User: The target is ribosomal protein L7/L12 from Allokutzneria.

Target sequence: MKIVPEGCDEFDVILLDAPGPRTPTLRIIREVTGWSIAEAREKIDNTPVLLLEATRKWRADQLKRRLADVGAKAEVRASE

Starting nanobody, numbered sequentially along the chain: QVQLVESGGGLVQAGGSLRLSCAASGSTSLLFYMGWYRQAPGKQRDFLAVIGYFGRTKYADSVKGRFTISRDNAKNTAYLQMNSLKVEDTAVYYCAAGESRPLPSGYWGQGTQVTVSS

Co-folded model of the target and the binder:
Amino acid sequence: MKIVPEGCDEFDVILLDAPGPRTPTLRIIREVTGWSIAEAREKIDNTPVLLLEATRKWRADQLKRRLADVGAKAEVRASE
Amino acid sequence: QVQLVESGGGLVQAGGSLRLSCAASGSTSLLFYMGWYRQAPGKQRDFLAVIGYFGRTKYADSVKGRFTISRDNAKNTAYLQMNSLKVEDTAVYYCAAGESRPLPSGYWGQGTQVTVSS
């Protein structure tokens, strides 16, 4: 049952895995989340982790591509 | 496994305020969203508010302007500040949490009674 207005054009970005170089991945993640270096390191080691919530698809896809370019795996998931 | 424990319910006069808390424990890393629902006797469970890990909120129209959801990620706790309470706000209030919205497939607390007297 849906009680919240449907956000069919809202998306979350979830980091699934970051097996590649850590420094470029940490830089991207910290830019998006505002996390400290220590928090970002902890999160990378405890995937899956939410990176961006309730955003537009183009922005979610862009973040996913940026992460993929540095060897990190992310999922774009509809926020329903 | 996650446990959610609500607190802060009770008896309050109409026009008054209450603050509910929902403390999450266990495997809390996937609690991307936390939210509040309520159920009055004989009625369906109604959505009230939801908050994402980064602070995005949504509210039911019936409580917008009177209720405020917030969360403290360091304590894995969500709050519902309820102002200008009305007799029709009388219900059992439930905390819910999970990976996506809406939250019915997530974890639920046991509920806390809020009773508003005139």

All structures and binding outcomes here are computed predictions rather than measurements.

How would F32L with P104A change the interaction with the target? The binder's F32, in CDR1, rests against target I14, V49 and L50, while P104 in CDR3 has no steady contact.

Expert: The pair is predicted to weaken it greatly, so the starting design remains the template, the best design so far. No reliable binding arrangement emerges. Losing the ring from a hydrophobic patch is the likelier cause, though P104A may contribute.

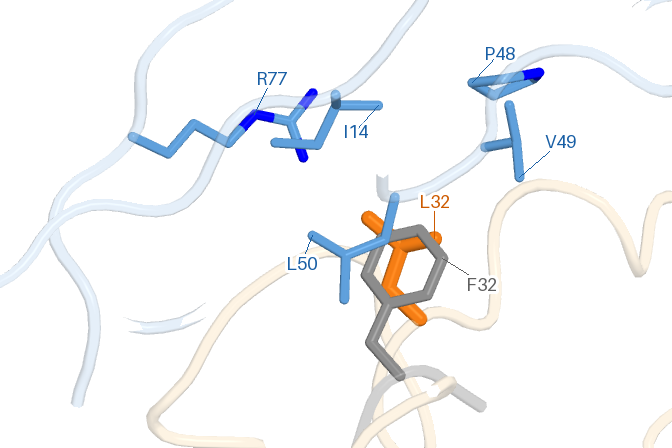
F32L near target I14, V49 and L50, with the old side chain gray, the new one orange and target residues blue. In every panel, a dashed line is a polar contact in that particular model; the text counts only contacts that most of the models share.

User: Should F32V alone be avoided? It puts valine in place of that same ring.

Expert: Yes, predicted binding drops sharply, and the nanobody has no well-defined placement. Valine is hydrophobic but probably too short to cover target I14, V49 and L50.

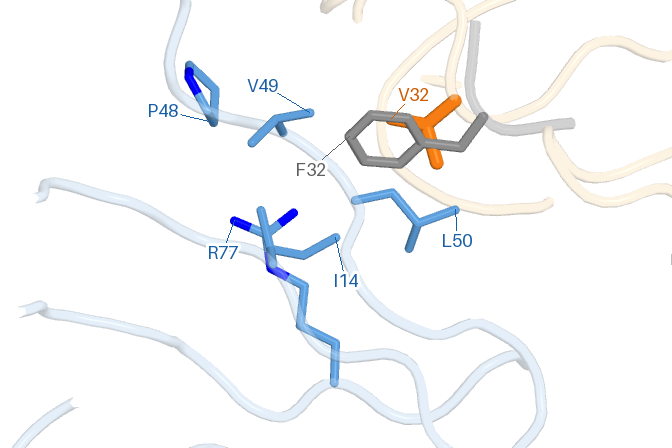
F32V beside target I14, P48, V49 and L50.

User: Evaluate F32I, facing the same patch, against the template.

Expert: It is expected to underperform by a wide margin, again without a dependable complex. Isoleucine's extra carbon brings no rescue, suggesting that the patch needs a broad, flat side chain and that hydrophobicity alone is insufficient.

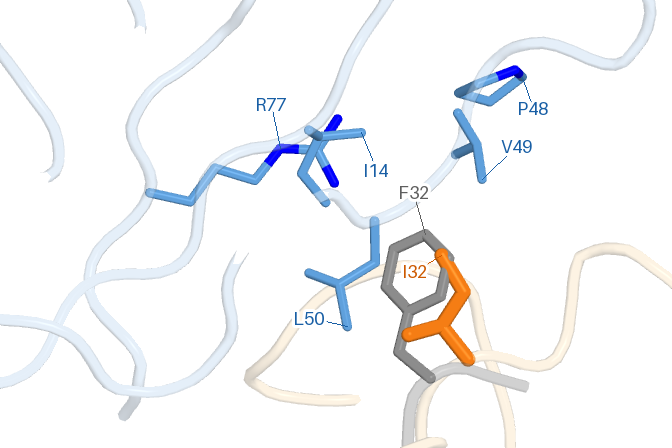
F32I with target I14, P48, V49 and L50.

User: How would F54I change the interaction? In CDR2, F54 nestles among target T33, W35, L50, L51 and E53, and its backbone hydrogen-bonds to E53.

Expert: It would weaken modelled binding severely, leaving the new contacts uncertain. A branched aliphatic side chain presumably cannot fill this largely nonpolar site as a phenyl ring does.

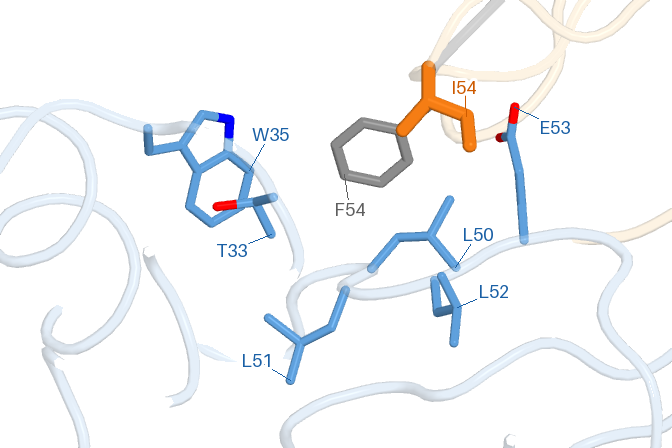
F54I laid onto the earlier design's pose, among target T33, W35, L50, L51 and E53.

User: Should E99T be avoided? The binder's E99, in CDR3, forms a salt bridge with target R77.

Expert: No, it boosts predicted binding and becomes the template. T99 hydrogen-bonds to R77 through its backbone. Elsewhere, binder K58 gains contact with target E80, while binder L30 loses its packing against P48 and binder Y53 its hydrogen bond to K43. Removing a negative charge may suit a surface carrying E10, D12 and E80, but the contacts alone don't explain the gain.

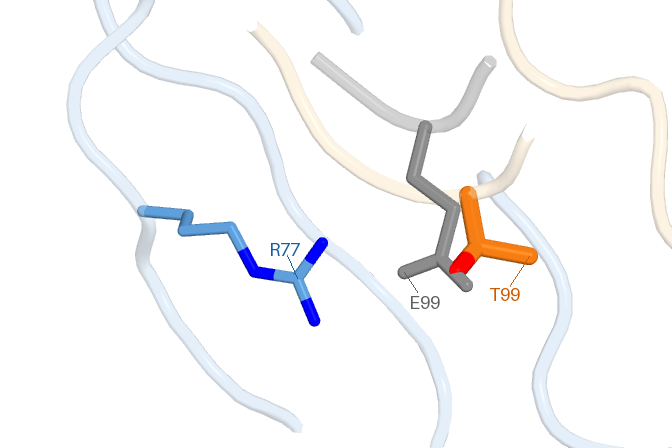
E99T next to target R77.

User: Evaluate F32V on this new template, where binder F32 lies against target I14, P48, V49 and L50.

Expert: It is predicted to fall far below the template, with no convincing docked position. The CDR3 mutation apparently does nothing to relieve the need for a large side chain here.

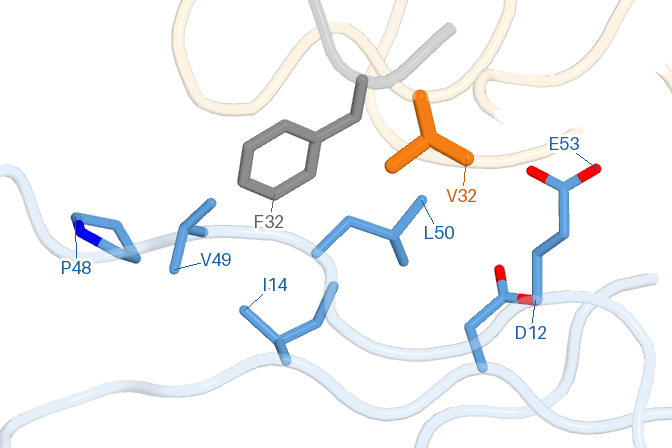
F32V amid target D12, I14, P48, V49 and L50.

User: How would F32Y with Y53F change the interaction? Binder F32 covers that patch, and Y53 in CDR2 only grazes target W35, K43, L50 and E53.

Expert: They would weaken it greatly in the prediction, and no trustworthy interface remains. One mutation adds a hydroxyl and the other removes one. Burying a polar group on the hydrophobic patch could be costly, but this step cannot separate the two effects.

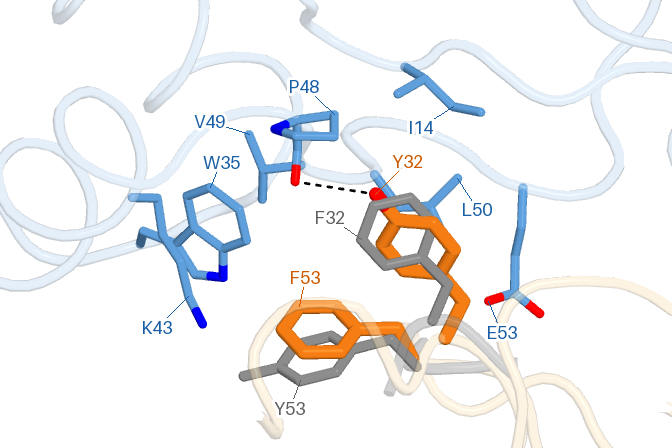
F32Y and Y53F with target I14, W35, K43, V49, L50 and E53.

User: Should Y53D with R56Y be avoided? Binder Y53 makes only those light contacts, while R56 in CDR2 pairs with target E10, leans on E53 and A54, and bonds to E53 through its backbone.

Expert: Yes, computed binding falls steeply, and the complex is unresolved. Adding a carboxylate and removing an arginine both make the loop more negative, which plausibly suits this acidic surface poorly. Neither mutation can be blamed alone.

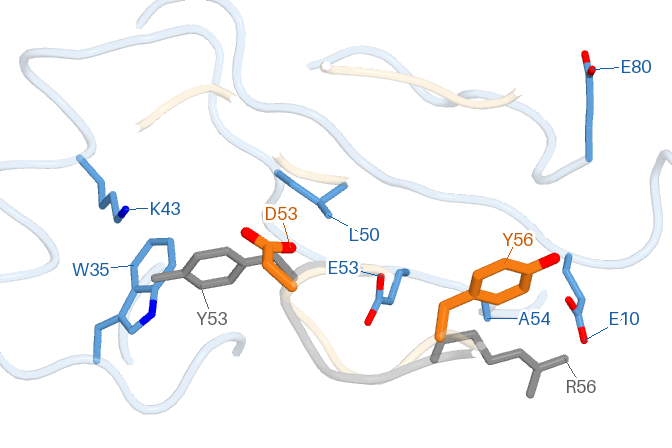
Y53D and R56Y laid onto the earlier design's pose, near target E10, W35, K43, E53 and A54.

User: Evaluate F32W with G55K against the template. Binder F32 sits on target I14, P48, V49 and L50, and the backbone of G55 in CDR2 hydrogen-bonds to target E53.

Expert: The pair is predicted to outperform it by a wide margin, and both mutations carry forward. W32 covers the same residues, and K55 keeps the backbone bond. Binder K58 trades packing on target E80 for a salt bridge, while binder R101 gains a salt bridge to E80 and a backbone-to-backbone bond with S79. The larger ring may cover the patch more fully, and lysine may complement the target's negative charge, but their shares of the gain are unknown.

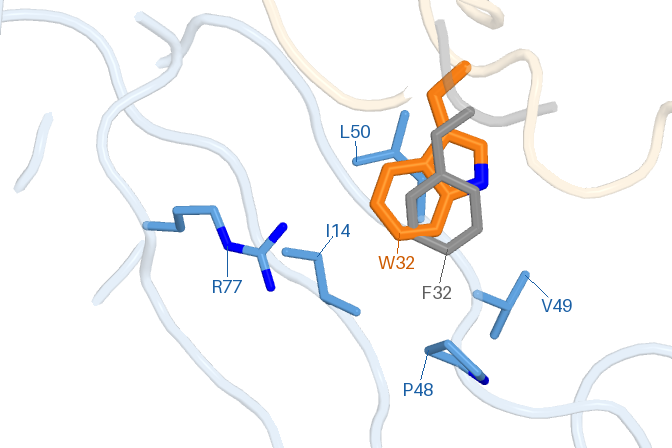
F32W against target I14, P48, V49 and L50.

User: How would R101M change the interaction? In CDR3, R101 forms salt bridges with target E10 and E80, bonds to the S79 backbone, and lies along S79 and E80.

Expert: It would weaken predicted binding greatly. M101 makes only a backbone hydrogen bond to E80. Binder Y33 also loses its packing on target D12, and binder K58 its bridge to E80. Methionine is long but uncharged, so the missing ion pairs are the likely cause.

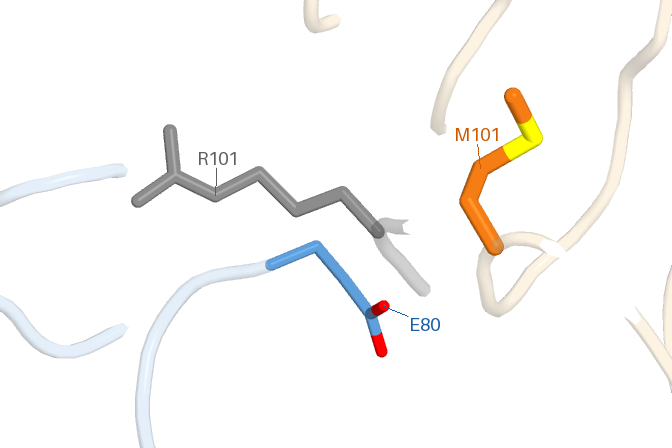
R101M near target E80, with the old binder laid onto the new pose.

User: Should Y33I be avoided? Y33 in CDR1 both presses against target D12 and hydrogen-bonds to it.

Expert: Yes, modelled binding drops heavily, with no credible bound arrangement. Isoleucine lacks both the ring and the hydroxyl, which probably work together to hold the aspartate.

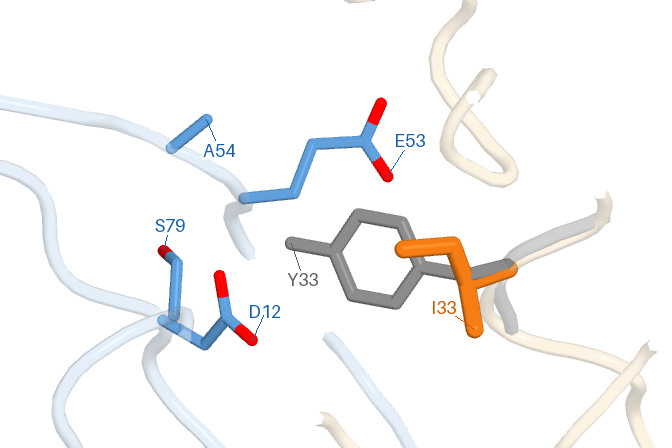
Y33I laid onto the earlier design's pose, near target D12, E53, A54 and S79.

User: Evaluate K55R with R101H against the template. Binder K55 bonds through its backbone to target E53, and binder R101 engages E10, S79 and E80.

Expert: The pair is expected to underperform badly. R55 preserves the backbone bond, but H101 merely brushes S79 and E80, without salt bridges. Histidine is shorter and mostly neutral, so, given the R101M result, position 101 is the likelier source of the loss.

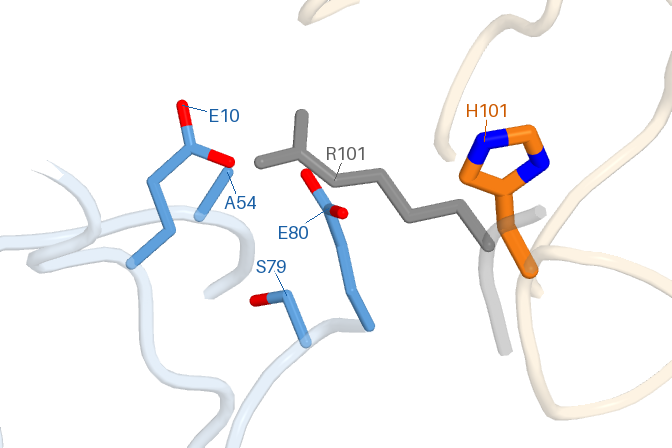
R101H with target E10, A54, S79 and E80.

User: How would S100R with P102S change the interaction? In CDR3, S100 scarcely reaches target S79, and P102 rests on target E80.

Expert: They are predicted to strengthen it, and both join the template. R100 lies against target R77 and E80, while S102 only skims S79 and E80. The added packing and a positive charge near E80 may outweigh repulsion from nearby R77. Removing proline could also let the loop adjust, so neither mutation gets sole credit.

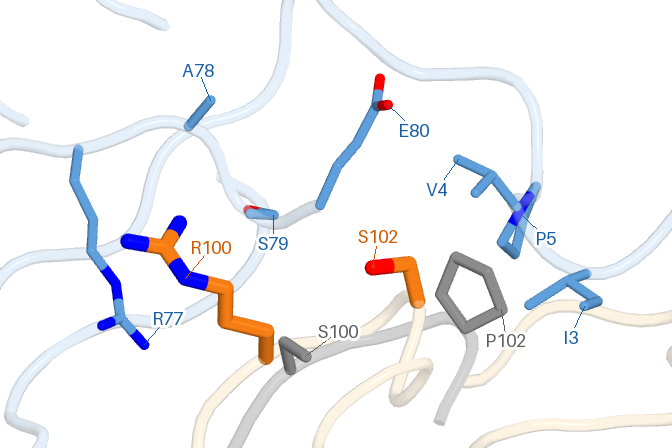
S100R and P102S beside target R77, A78, S79 and E80.

User: Should Y33K with R100K be avoided? Binder Y33 holds target D12, and binder R100 contacts R77 and E80.

Expert: Yes, predicted binding falls sharply, and the nanobody's position becomes uncertain. R100K preserves the charge, whereas Y33K removes a tyrosine that isoleucine also fails to replace, making it the stronger suspect.

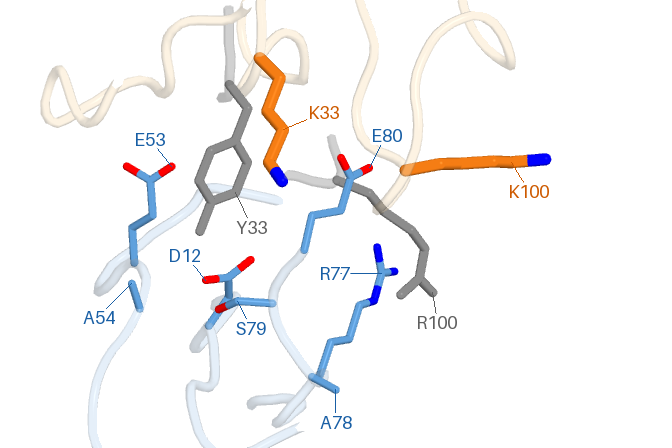
Y33K and R100K with target D12, E53, R77 and E80.

User: Evaluate G52S against the template. G52 in CDR2 makes only glancing contact with target E53.

Expert: It is predicted to do far worse. S52 hydrogen-bonds to E53, but the nanobody shifts. Binder Y53 gains packing on target W35 and a hydrogen bond to E39, and binder R100 forms a salt bridge with E80. Meanwhile, binder Y33 loses its hold on D12, and Y53 its backbone bond to E53. There may be no room for even a small side chain here, and the new contacts apparently don't repay those displaced.

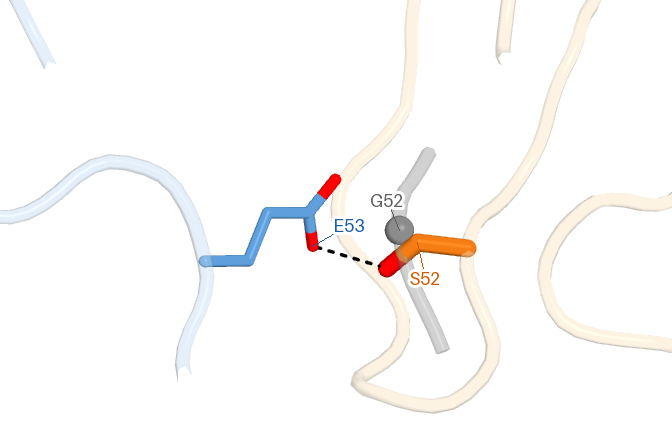
G52S next to target E53.

User: How would L30F change the interaction? L30 in CDR1 is only just in contact with target P48.

Expert: It likely wouldn't change it: predicted binding is about the same, and the template keeps L30. F30 does settle against P48, but this contact may be too peripheral to matter.

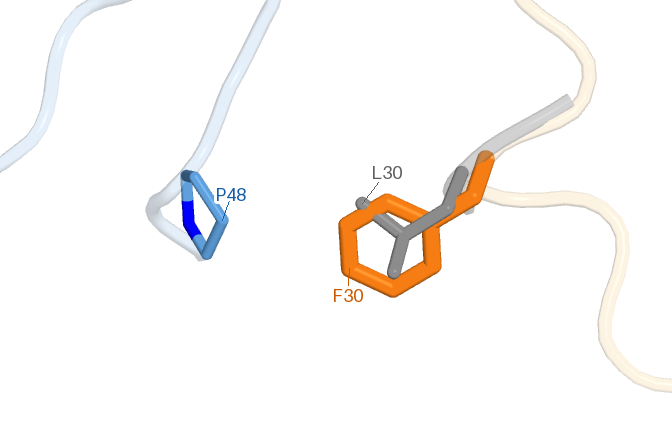
L30F beside target P48.

User: Should Y33K alone be avoided? It replaces the binder tyrosine that rests on target D12 and hydrogen-bonds to it.

Expert: Yes, computed binding drops steeply with no clear docking, so this mutation is damaging even without R100K. Lysine could in principle pair with aspartate, but a flexible charged chain seems a poor substitute for tyrosine's shape and positioned hydroxyl.

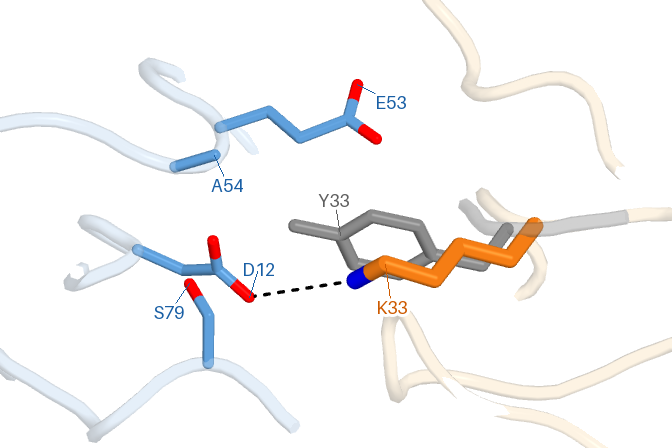
Y33K near target D12, E53, A54 and S79.

User: Evaluate F54E with K58Y against the template. In CDR2, F54 occupies the site formed by target T33, W35, L50, L51 and E53, and K58 now touches target E6.

Expert: The pair is predicted to underperform severely, so the template stands. There is no reliable interface to inspect. A carboxylate in a nonpolar site beside E53 is probably unfavorable, consistent with the need for a ring suggested by F54I, although K58Y may add to the loss.

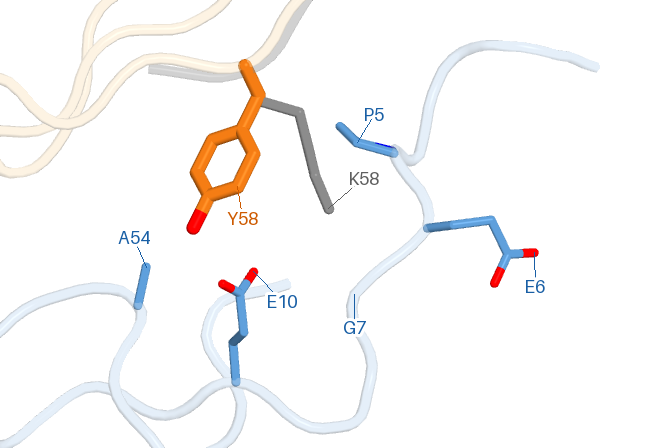
K58Y laid onto the earlier design's pose, near target P5, E6, G7 and E10.

User: Which design comes out best overall, and what does this target want from a binder?

Expert: The best carries F32W, G55K, E99T, S100R and P102S. It is predicted to bind far better than the starting design, with a confidently modelled interface.

Final sequence: QVQLVESGGGLVQAGGSLRLSCAASGSTSLLWYMGWYRQAPGKQRDFLAVIGYFKRTKYADSVKGRFTISRDNAKNTAYLQMNSLKVEDTAVYYCAAGTRRSLPSGYWGQGTQVTVSS

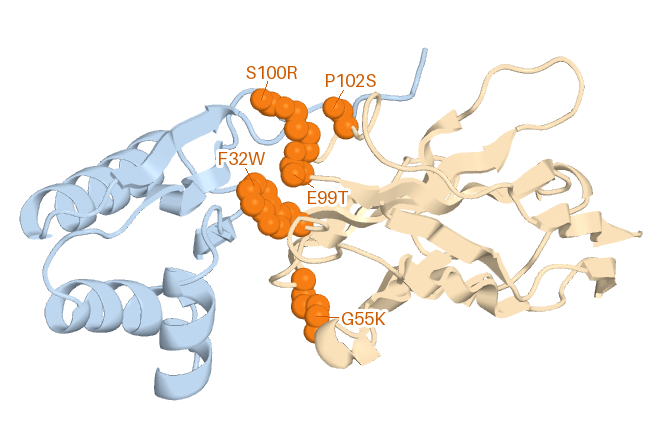
The whole final complex, with the target pale blue, the binder pale orange and side chains that differ from the start as orange spheres.

The predictions favor aromatic anchors on the binder: a large ring at 32 over target I14, P48, V49 and L50, tyrosine at 33 against D12, and phenylalanine at 54 among T33, W35, L50 and L51. The backbone of binder residues 53 to 56 hydrogen-bonds to target E53, an arrangement that glycine at 52 appears to protect.

Around these anchors, they favor a more positive binder. Arginine at 101 reaches target E10 and S79, and threonine is preferred to glutamate at 99. The best design also has K55, R56 and R100, though the evidence for each comes from paired mutations. Position 30 accepts either leucine or phenylalanine.

The predictions argue against aliphatic or charged replacements for the anchors, serine at 52, methionine or histidine at 101 and, less certainly, acidic residues in CDR2. Positive charge appears useful only while the aromatic contacts stay intact.